Fitting a nanobody to the edge strand of HybF

An exposed β-strand edge beside a helix poses a mixed chemical problem. The strand offers backbone amides and carbonyls that need well-aligned partners, while the neighboring surface combines hydrocarbon with polar side chains that are costly to strip of water. Such a site lies on the bacterial hydrogenase maturation factor HybF, the target of this nanobody. All structures here were modeled, and the effects on binding are estimates that no experiment has checked.

Target sequence: MHELSLCQSAVEIIQRQAEQHDVKRVTAVWLEIGALSCVEESAVRFSFEIVCHGTVAQGCDLHIVYKPAQAWCWDCSQVVEIHQHDAQCPLCHGERLRVDTGDSLIVKSIEVE

Starting nanobody: QVQLVEYGGGSVQAGGYLRLSCVASGSISRLNYIGWYRQAPGKERELVASISSGGSTAYADSVKGRFTISRDNAKNTVYLQMNSLKPEDTAVYYCAAVLYTILPIRYWGQGTQVTVSS

Residues are numbered sequentially along each chain, without an antibody numbering scheme. In the starting model, the nanobody's CDR3 ran along the target's C-terminal strand, Val107 to Val112, and reached Gln17 and His21 on the adjacent helix. Framework residues Gln1 and Trp108 added hydrogen bonds to the target's Glu113 and Glu111, respectively. Each variant was built on, and compared with, the best design up to that point, called the parent.

1. N32D/I34L/P104A altered two CDR1 residues with no steady target contact, along with CDR3 Pro104, whose backbone bonded to the target's Ile110. Predicted binding was greatly improved, and this variant became the parent. Ala104 kept that bond, added a backbone bond to target Lys108 and packed against Ser109. Nanobody Ile102 gained contact with Gln17, while Leu103 lost Ser109 and Trp108 lost a backbone bond to Val112. Alanine has the amide hydrogen that proline lacks, which plausibly extended the strand pairing, although the CDR1 changes may also have contributed despite remaining out of contact.

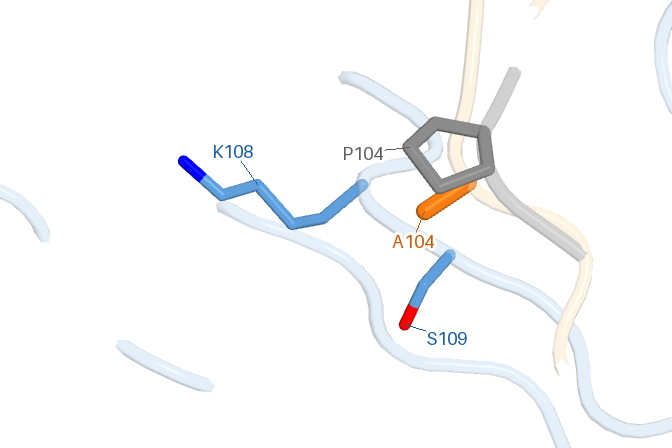
P104A beside target Lys108 and Ser109, with the old side chain in gray, the new one in orange and target residues in blue. These views use one predicted model apiece and draw its polar contacts as dashes; the text goes by what most predictions agree on, which may be fewer bonds.

2. Y33E put an acid in place of a CDR1 tyrosine that had no steady contact with HybF. The change was predicted to improve binding and was carried forward. Glu33 made no lasting contact either, so the interface does not explain the gain.

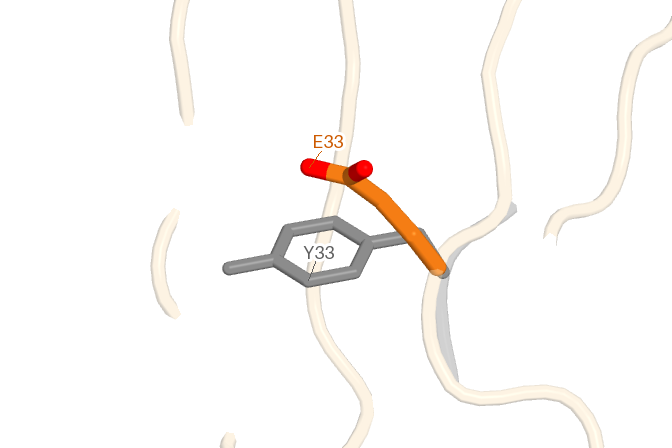
Y33E, with no target residue close enough to be drawn.

3. L99Y/L103F introduced aromatic rings at two CDR3 leucines. Leu99 had packed against target His21, and Leu103 against Gln17, Val107 and Ile110. The variant came out behind in the prediction and was dropped. Tyr99 still met His21, and Phe103 spread to Ile13, Ile14, Lys108 and Ser109. However, nanobody Thr101 gave up packing on His21 for packing on Gln17, and Gln1 lost a bond to the backbone of target Lys24. The bulkier rings may have shifted the loop, offsetting their wider contact.

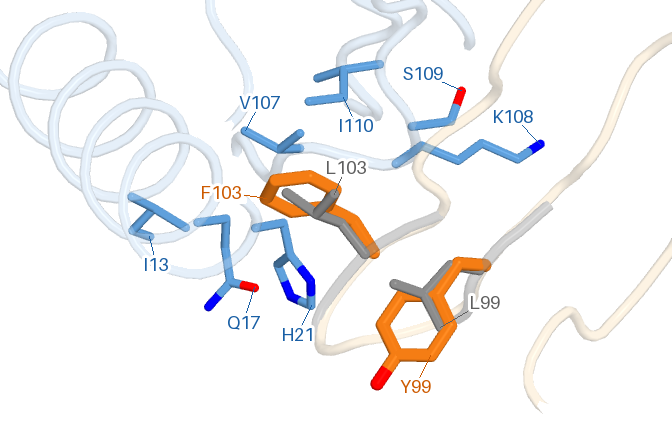
L99Y/L103F with target Ile13, Gln17, His21 and Val107 through Ile110.

4. S56E added a negative charge in CDR2, where Ser56 made no steady contact with the target. Predicted binding was essentially unchanged, and the parent was retained. The glutamate also found no partner, as would be expected for a position away from the interface.

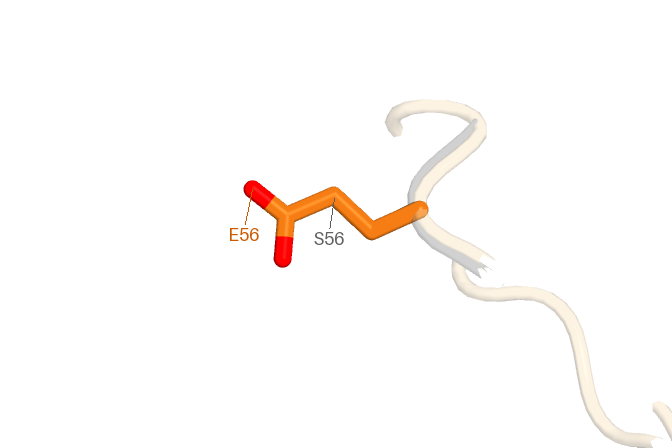
S56E, with no target residue near enough to show.

5. L103D/Y107E placed acids at Leu103, which lay against target Gln17, Val107 and Ile110, and at nanobody Tyr107, which rested on target Val112. The pair was predicted to be severely damaging and was discarded. The model no longer placed the nanobody with confidence. Burying a carboxylate against hydrocarbon carries a steep desolvation cost, a likely problem here, though the two changes were not separated.

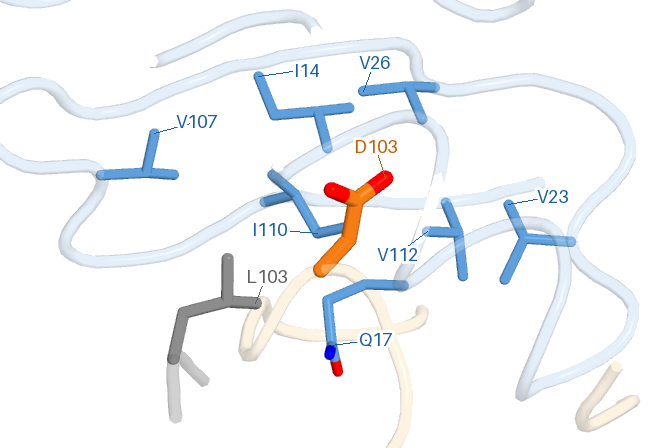
L103D laid onto the parent's pose, among target residues including Gln17, Val107 and Ile110.

6. T101I/L103I/Y107F changed Thr101, which hydrogen-bonded to target Gln17 and packed against His21, together with Leu103 at the helix–strand junction and Tyr107 over target Val112. This was a much poorer predicted binder, and the parent stayed. No reliable binding arrangement emerged. Isoleucine cannot make the threonine's side-chain hydrogen bond, and at 103 it branches closer to the backbone than leucine does. Either could have mattered, as could the lost tyrosine hydroxyl.

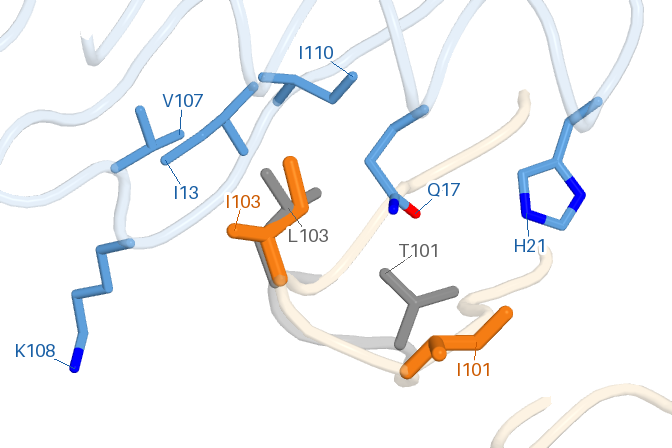
T101I and L103I with target residues including Gln17, His21, Val107 and Ile110.

7. S52T added a methyl group to a CDR2 serine that had no steady target contact. It was predicted to be tolerated, without benefit, and was not kept. Thr52 likewise stayed clear of HybF, so the methyl apparently had nothing there to pack against.

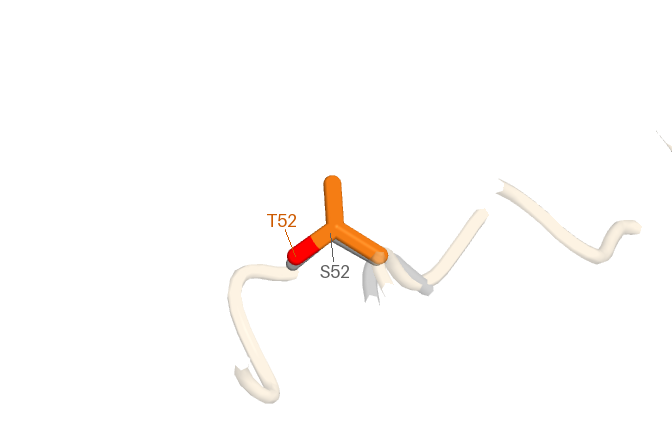
S52T, with no target residue within drawing distance.

8. T101V/R106Y/Y107F removed the hydroxyls of Thr101, the partner of target Gln17 and His21, and of Tyr107, which covered Val112. It also replaced Arg106, which paired through its backbone with target Ile110 and Val112 and packed against Glu111. Predicted binding was sharply reduced, and the variant was set aside. Its position on the target was too uncertain to assign contacts. Valine is nearly the same shape as threonine, making the missing hydrogen bond a suspect, but this variant shared Y107F with variant 6 and neither isolated a cause.

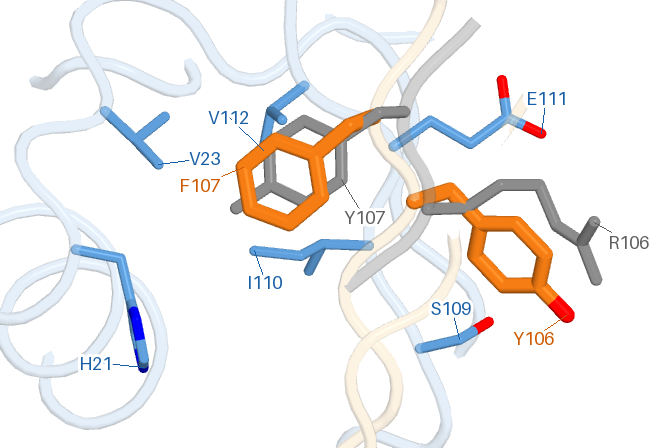
R106Y and Y107F near target His21, Val23 and Ser109 through Val112.

9. L31F/Y107V enlarged CDR1 Leu31, which had no steady target contact, and shrank Tyr107, which packed against target Val112. The combination was predicted to be advantageous and became the new parent. Phe31 remained out of contact, and the nanobody's new Val107 only grazed Val112. Gln1 also lost its hydrogen bonds to target Asp22, Lys24 and Glu113. These contacts do not account for the improvement, but they suggest that the tyrosine ring and those N-terminal bonds were dispensable.

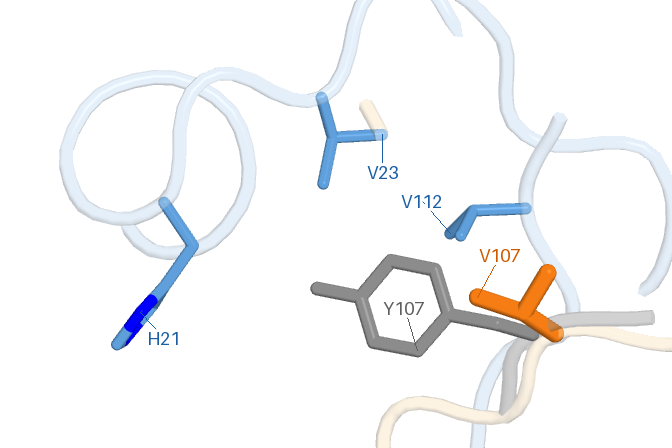
Y107V with target His21, Val23 and Val112.

10. T101N/L103S put small polar residues at Thr101, which engaged target Gln17 and His21, and at Leu103, which packed between Gln17 and the strand. The variant fell far behind in the prediction and was dropped. No dependable complex was obtained. Serine would leave target Val107 and Ile110 poorly covered, and asparagine, though able to hydrogen-bond, differs from threonine in reach and shape.

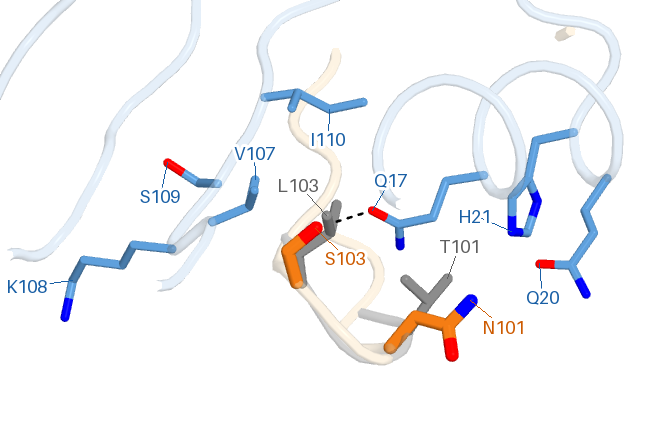
T101N/L103S with target residues including Gln17, His21, Val107 and Ile110.

11. R106K exchanged one basic residue for another at a position that, in this parent, held target Ile110 and Val112 only through its backbone. Predicted binding was about the same, so arginine stayed. Lys106 preserved the pairing with both residues, suggesting that the guanidinium group itself contributed little.

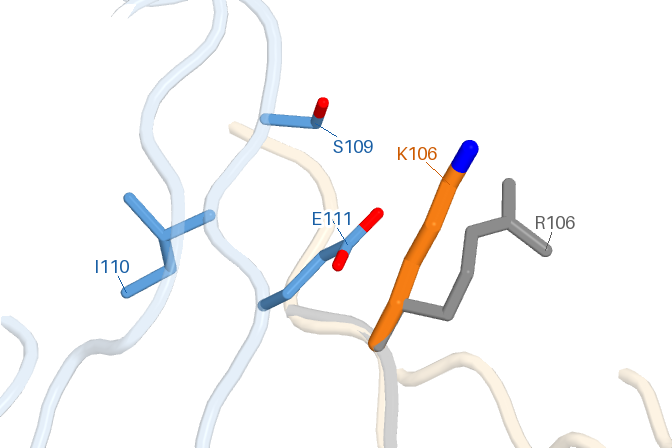
R106K beside target Ser109, Ile110 and Glu111.

12. L99E/T101S/R106Y changed Leu99 and Thr101, which both packed against target His21, with Thr101 also bonding to Gln17, as well as the strand-paired Arg106. The set was predicted to impair binding and was not adopted. Glu99 packed against and hydrogen-bonded to His21, while Ser101 kept the Gln17 bond but lost His21. Tyr106 retained the backbone pairing and added packing on target Ser109 and Glu111, and nanobody Ile102 reached Ile13. The new contacts may not have repaid the loss of nonpolar cover around the histidine.

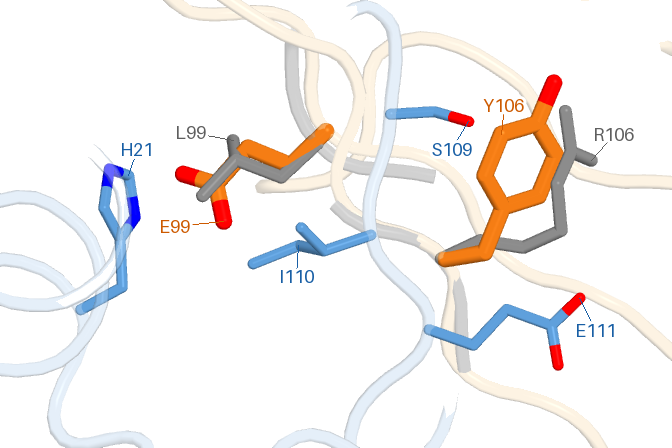
L99E and R106Y with target His21, Ser109, Ile110 and Glu111.

13. L103W/R106F brought large aromatics to Leu103, seated against target Gln17, Val107 and Ile110, and to Arg106, paired with the strand backbone. Predicted binding was greatly reduced, and the parent was kept. The variant could not be placed reliably. Since an aromatic at 106 had been compatible with strand pairing in variant 12, crowding by the indole at 103 seems the likelier cause.

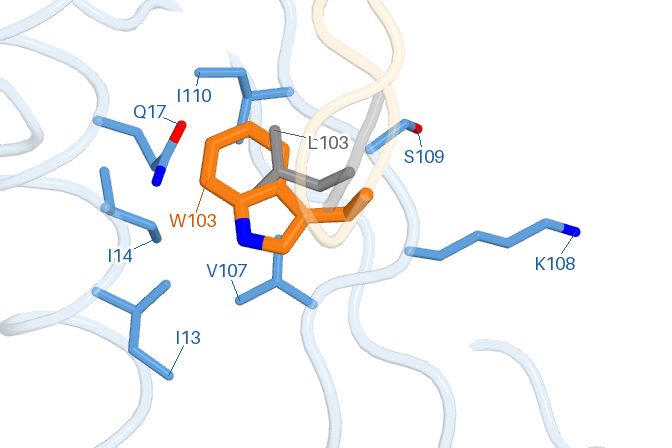
L103W among target Ile13, Ile14, Gln17 and Val107 through Ile110.

14. S56E/A104E combined the acid at the noncontacting Ser56 with another at Ala104, which bonded to the backbone of target Lys108 and Ile110 and touched Ser109. The pair was predicted to be tolerated, with no gain, and was not carried forward. Glu104 reproduced the alanine's contacts, and Glu56 again made none. Position 104 thus appeared to work mainly through its backbone, with room for a longer side chain.

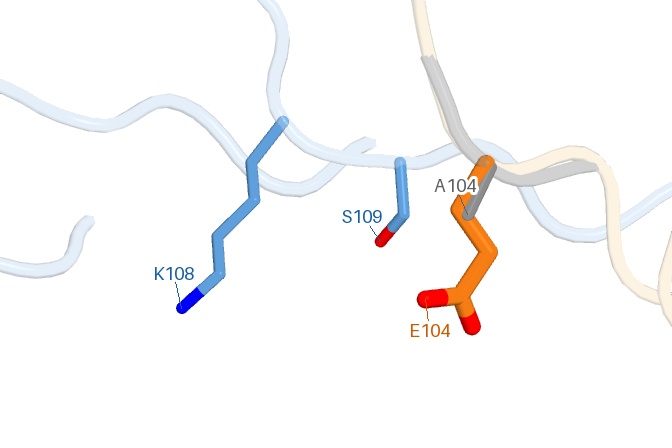
A104E beside target Lys108 and Ser109.

15. L99G removed the side chain that packed against target His21. This single change was predicted to impair binding severely and was rejected. Gly99 had no steady target contact. The leucine probably supplied useful cover for the imidazole ring, and glycine's flexibility may also have loosened CDR3.

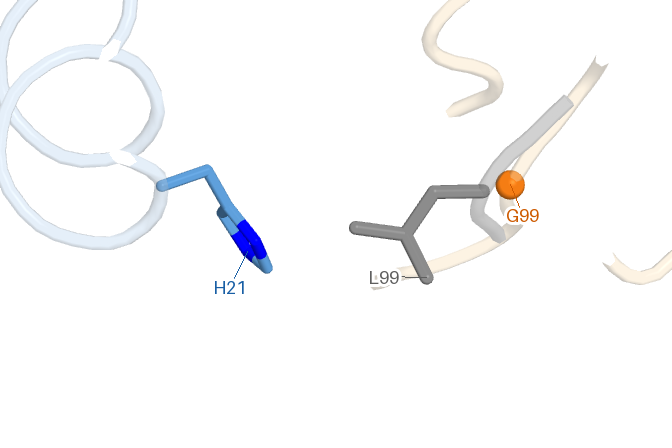
L99G next to target His21.

16. I105L moved a methyl branch in a residue that packed against target His21, Ile110 and Val112. The result was a poorer predicted binder, so isoleucine remained. Leu105 touched the same residues, leaving the loss unexplained by contacts alone. The β-branched isoleucine may fit more snugly or better favor an extended strand.

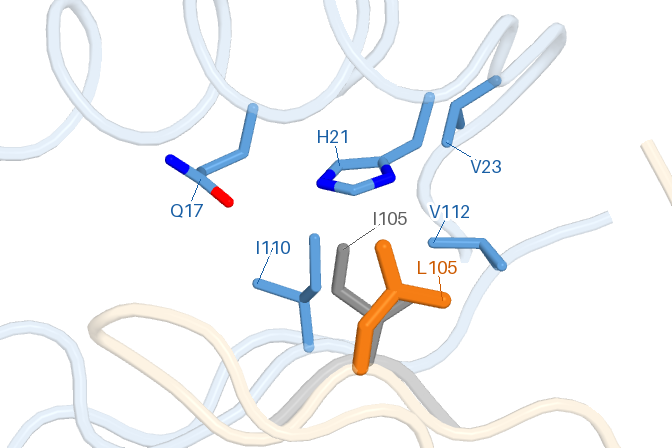
I105L with target Gln17, His21, Val23, Ile110 and Val112.

17. L99W put an indole in place of the leucine lying against target His21. It came out behind the parent in the prediction and was not kept. Trp99 still packed on His21, and nanobody Val107 gained contact with target Val112. Taken with the tyrosine, glutamate and glycine variants, this suggested that a medium-sized aliphatic group suited the position better than the alternatives tried.

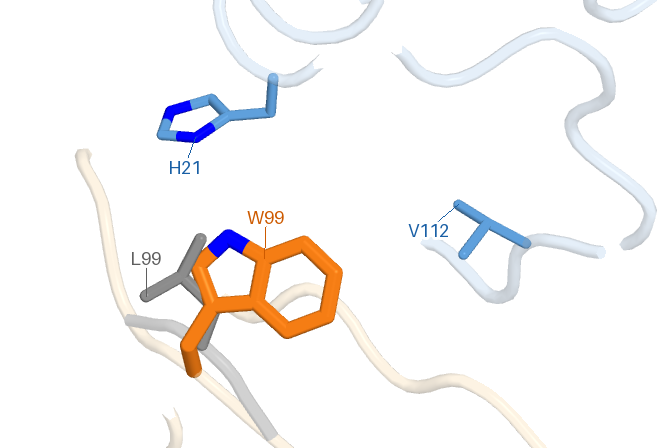
L99W with target His21 and Val112.

18. L103Y/A104T/I105L altered three consecutive residues: Leu103 against target Gln17, Val107 and Ile110, Ala104 paired with Lys108 and Ile110, and Ile105 against His21, Ile110 and Val112. The combination was predicted to be strongly damaging and was discarded. The model gave no trustworthy arrangement of the complex. I105L had already been unfavorable alone, and a bulky phenol at 103 or a branch at 104 may have disturbed the segment further.

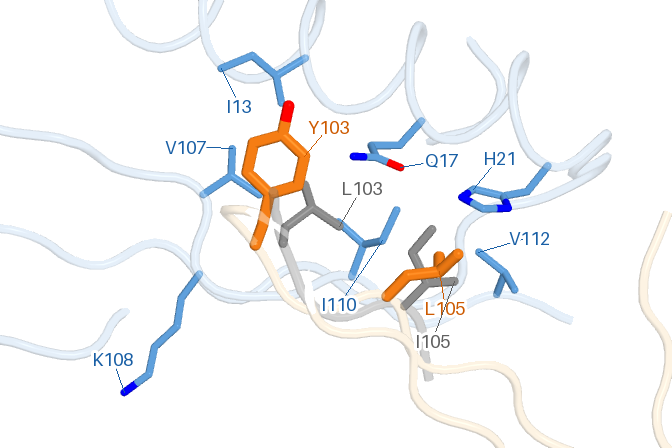
L103Y and I105L with target residues including Gln17, His21, Val107, Ile110 and Val112.

The best design overall was variant 9, which carried L31F/N32D/Y33E/I34L/P104A/Y107V. It was a far better predicted binder than the starting nanobody, and its interface was modeled with confidence.

Final nanobody: QVQLVEYGGGSVQAGGYLRLSCVASGSISRFDELGWYRQAPGKERELVASISSGGSTAYADSVKGRFTISRDNAKNTVYLQMNSLKPEDTAVYYCAAVLYTILAIRVWGQGTQVTVSS

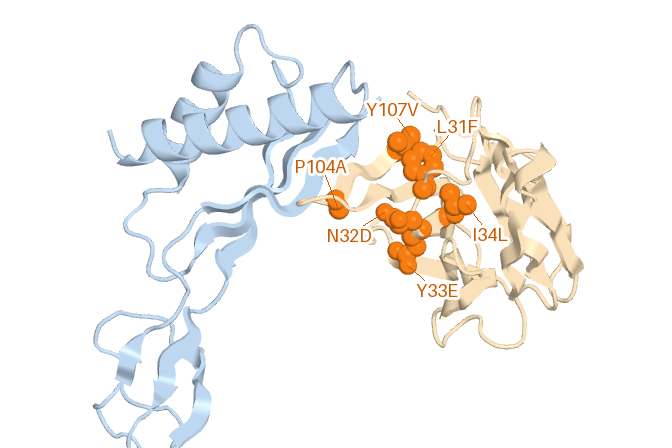
The final complex, with HybF in pale blue, the nanobody in pale orange and side chains that differ from the start as orange spheres.

The predictions favor a binder that pairs with the backbone of HybF's Lys108, Ile110 and Val112 through CDR3 positions 104 and 106. At 104 that appears to call for a free amide hydrogen, which alanine or glutamate supplies and proline does not. At 106, arginine and lysine served equally well. Framework Trp108 completed the interface by bonding to and packing against target Glu111.

Between strand and helix, the predictions favor closely fitted aliphatic side chains: Leu99 against target His21, Leu103 against Gln17, Val107 and Ile110, and Ile105 against His21, Ile110 and Val112. Thr101 appears well suited because it both bonds to Gln17 and packs against His21. Every variant that replaced one of these four residues lost ground, although only 99 and 105 were tested alone. The predictions therefore argue against adding bulk or charge there, trimming the side chains or removing the threonine hydroxyl. Nanobody position 107 needed no aromatic ring, the CDR2 changes were neutral, and CDR1 contributed to predicted binding in a way its contacts did not explain.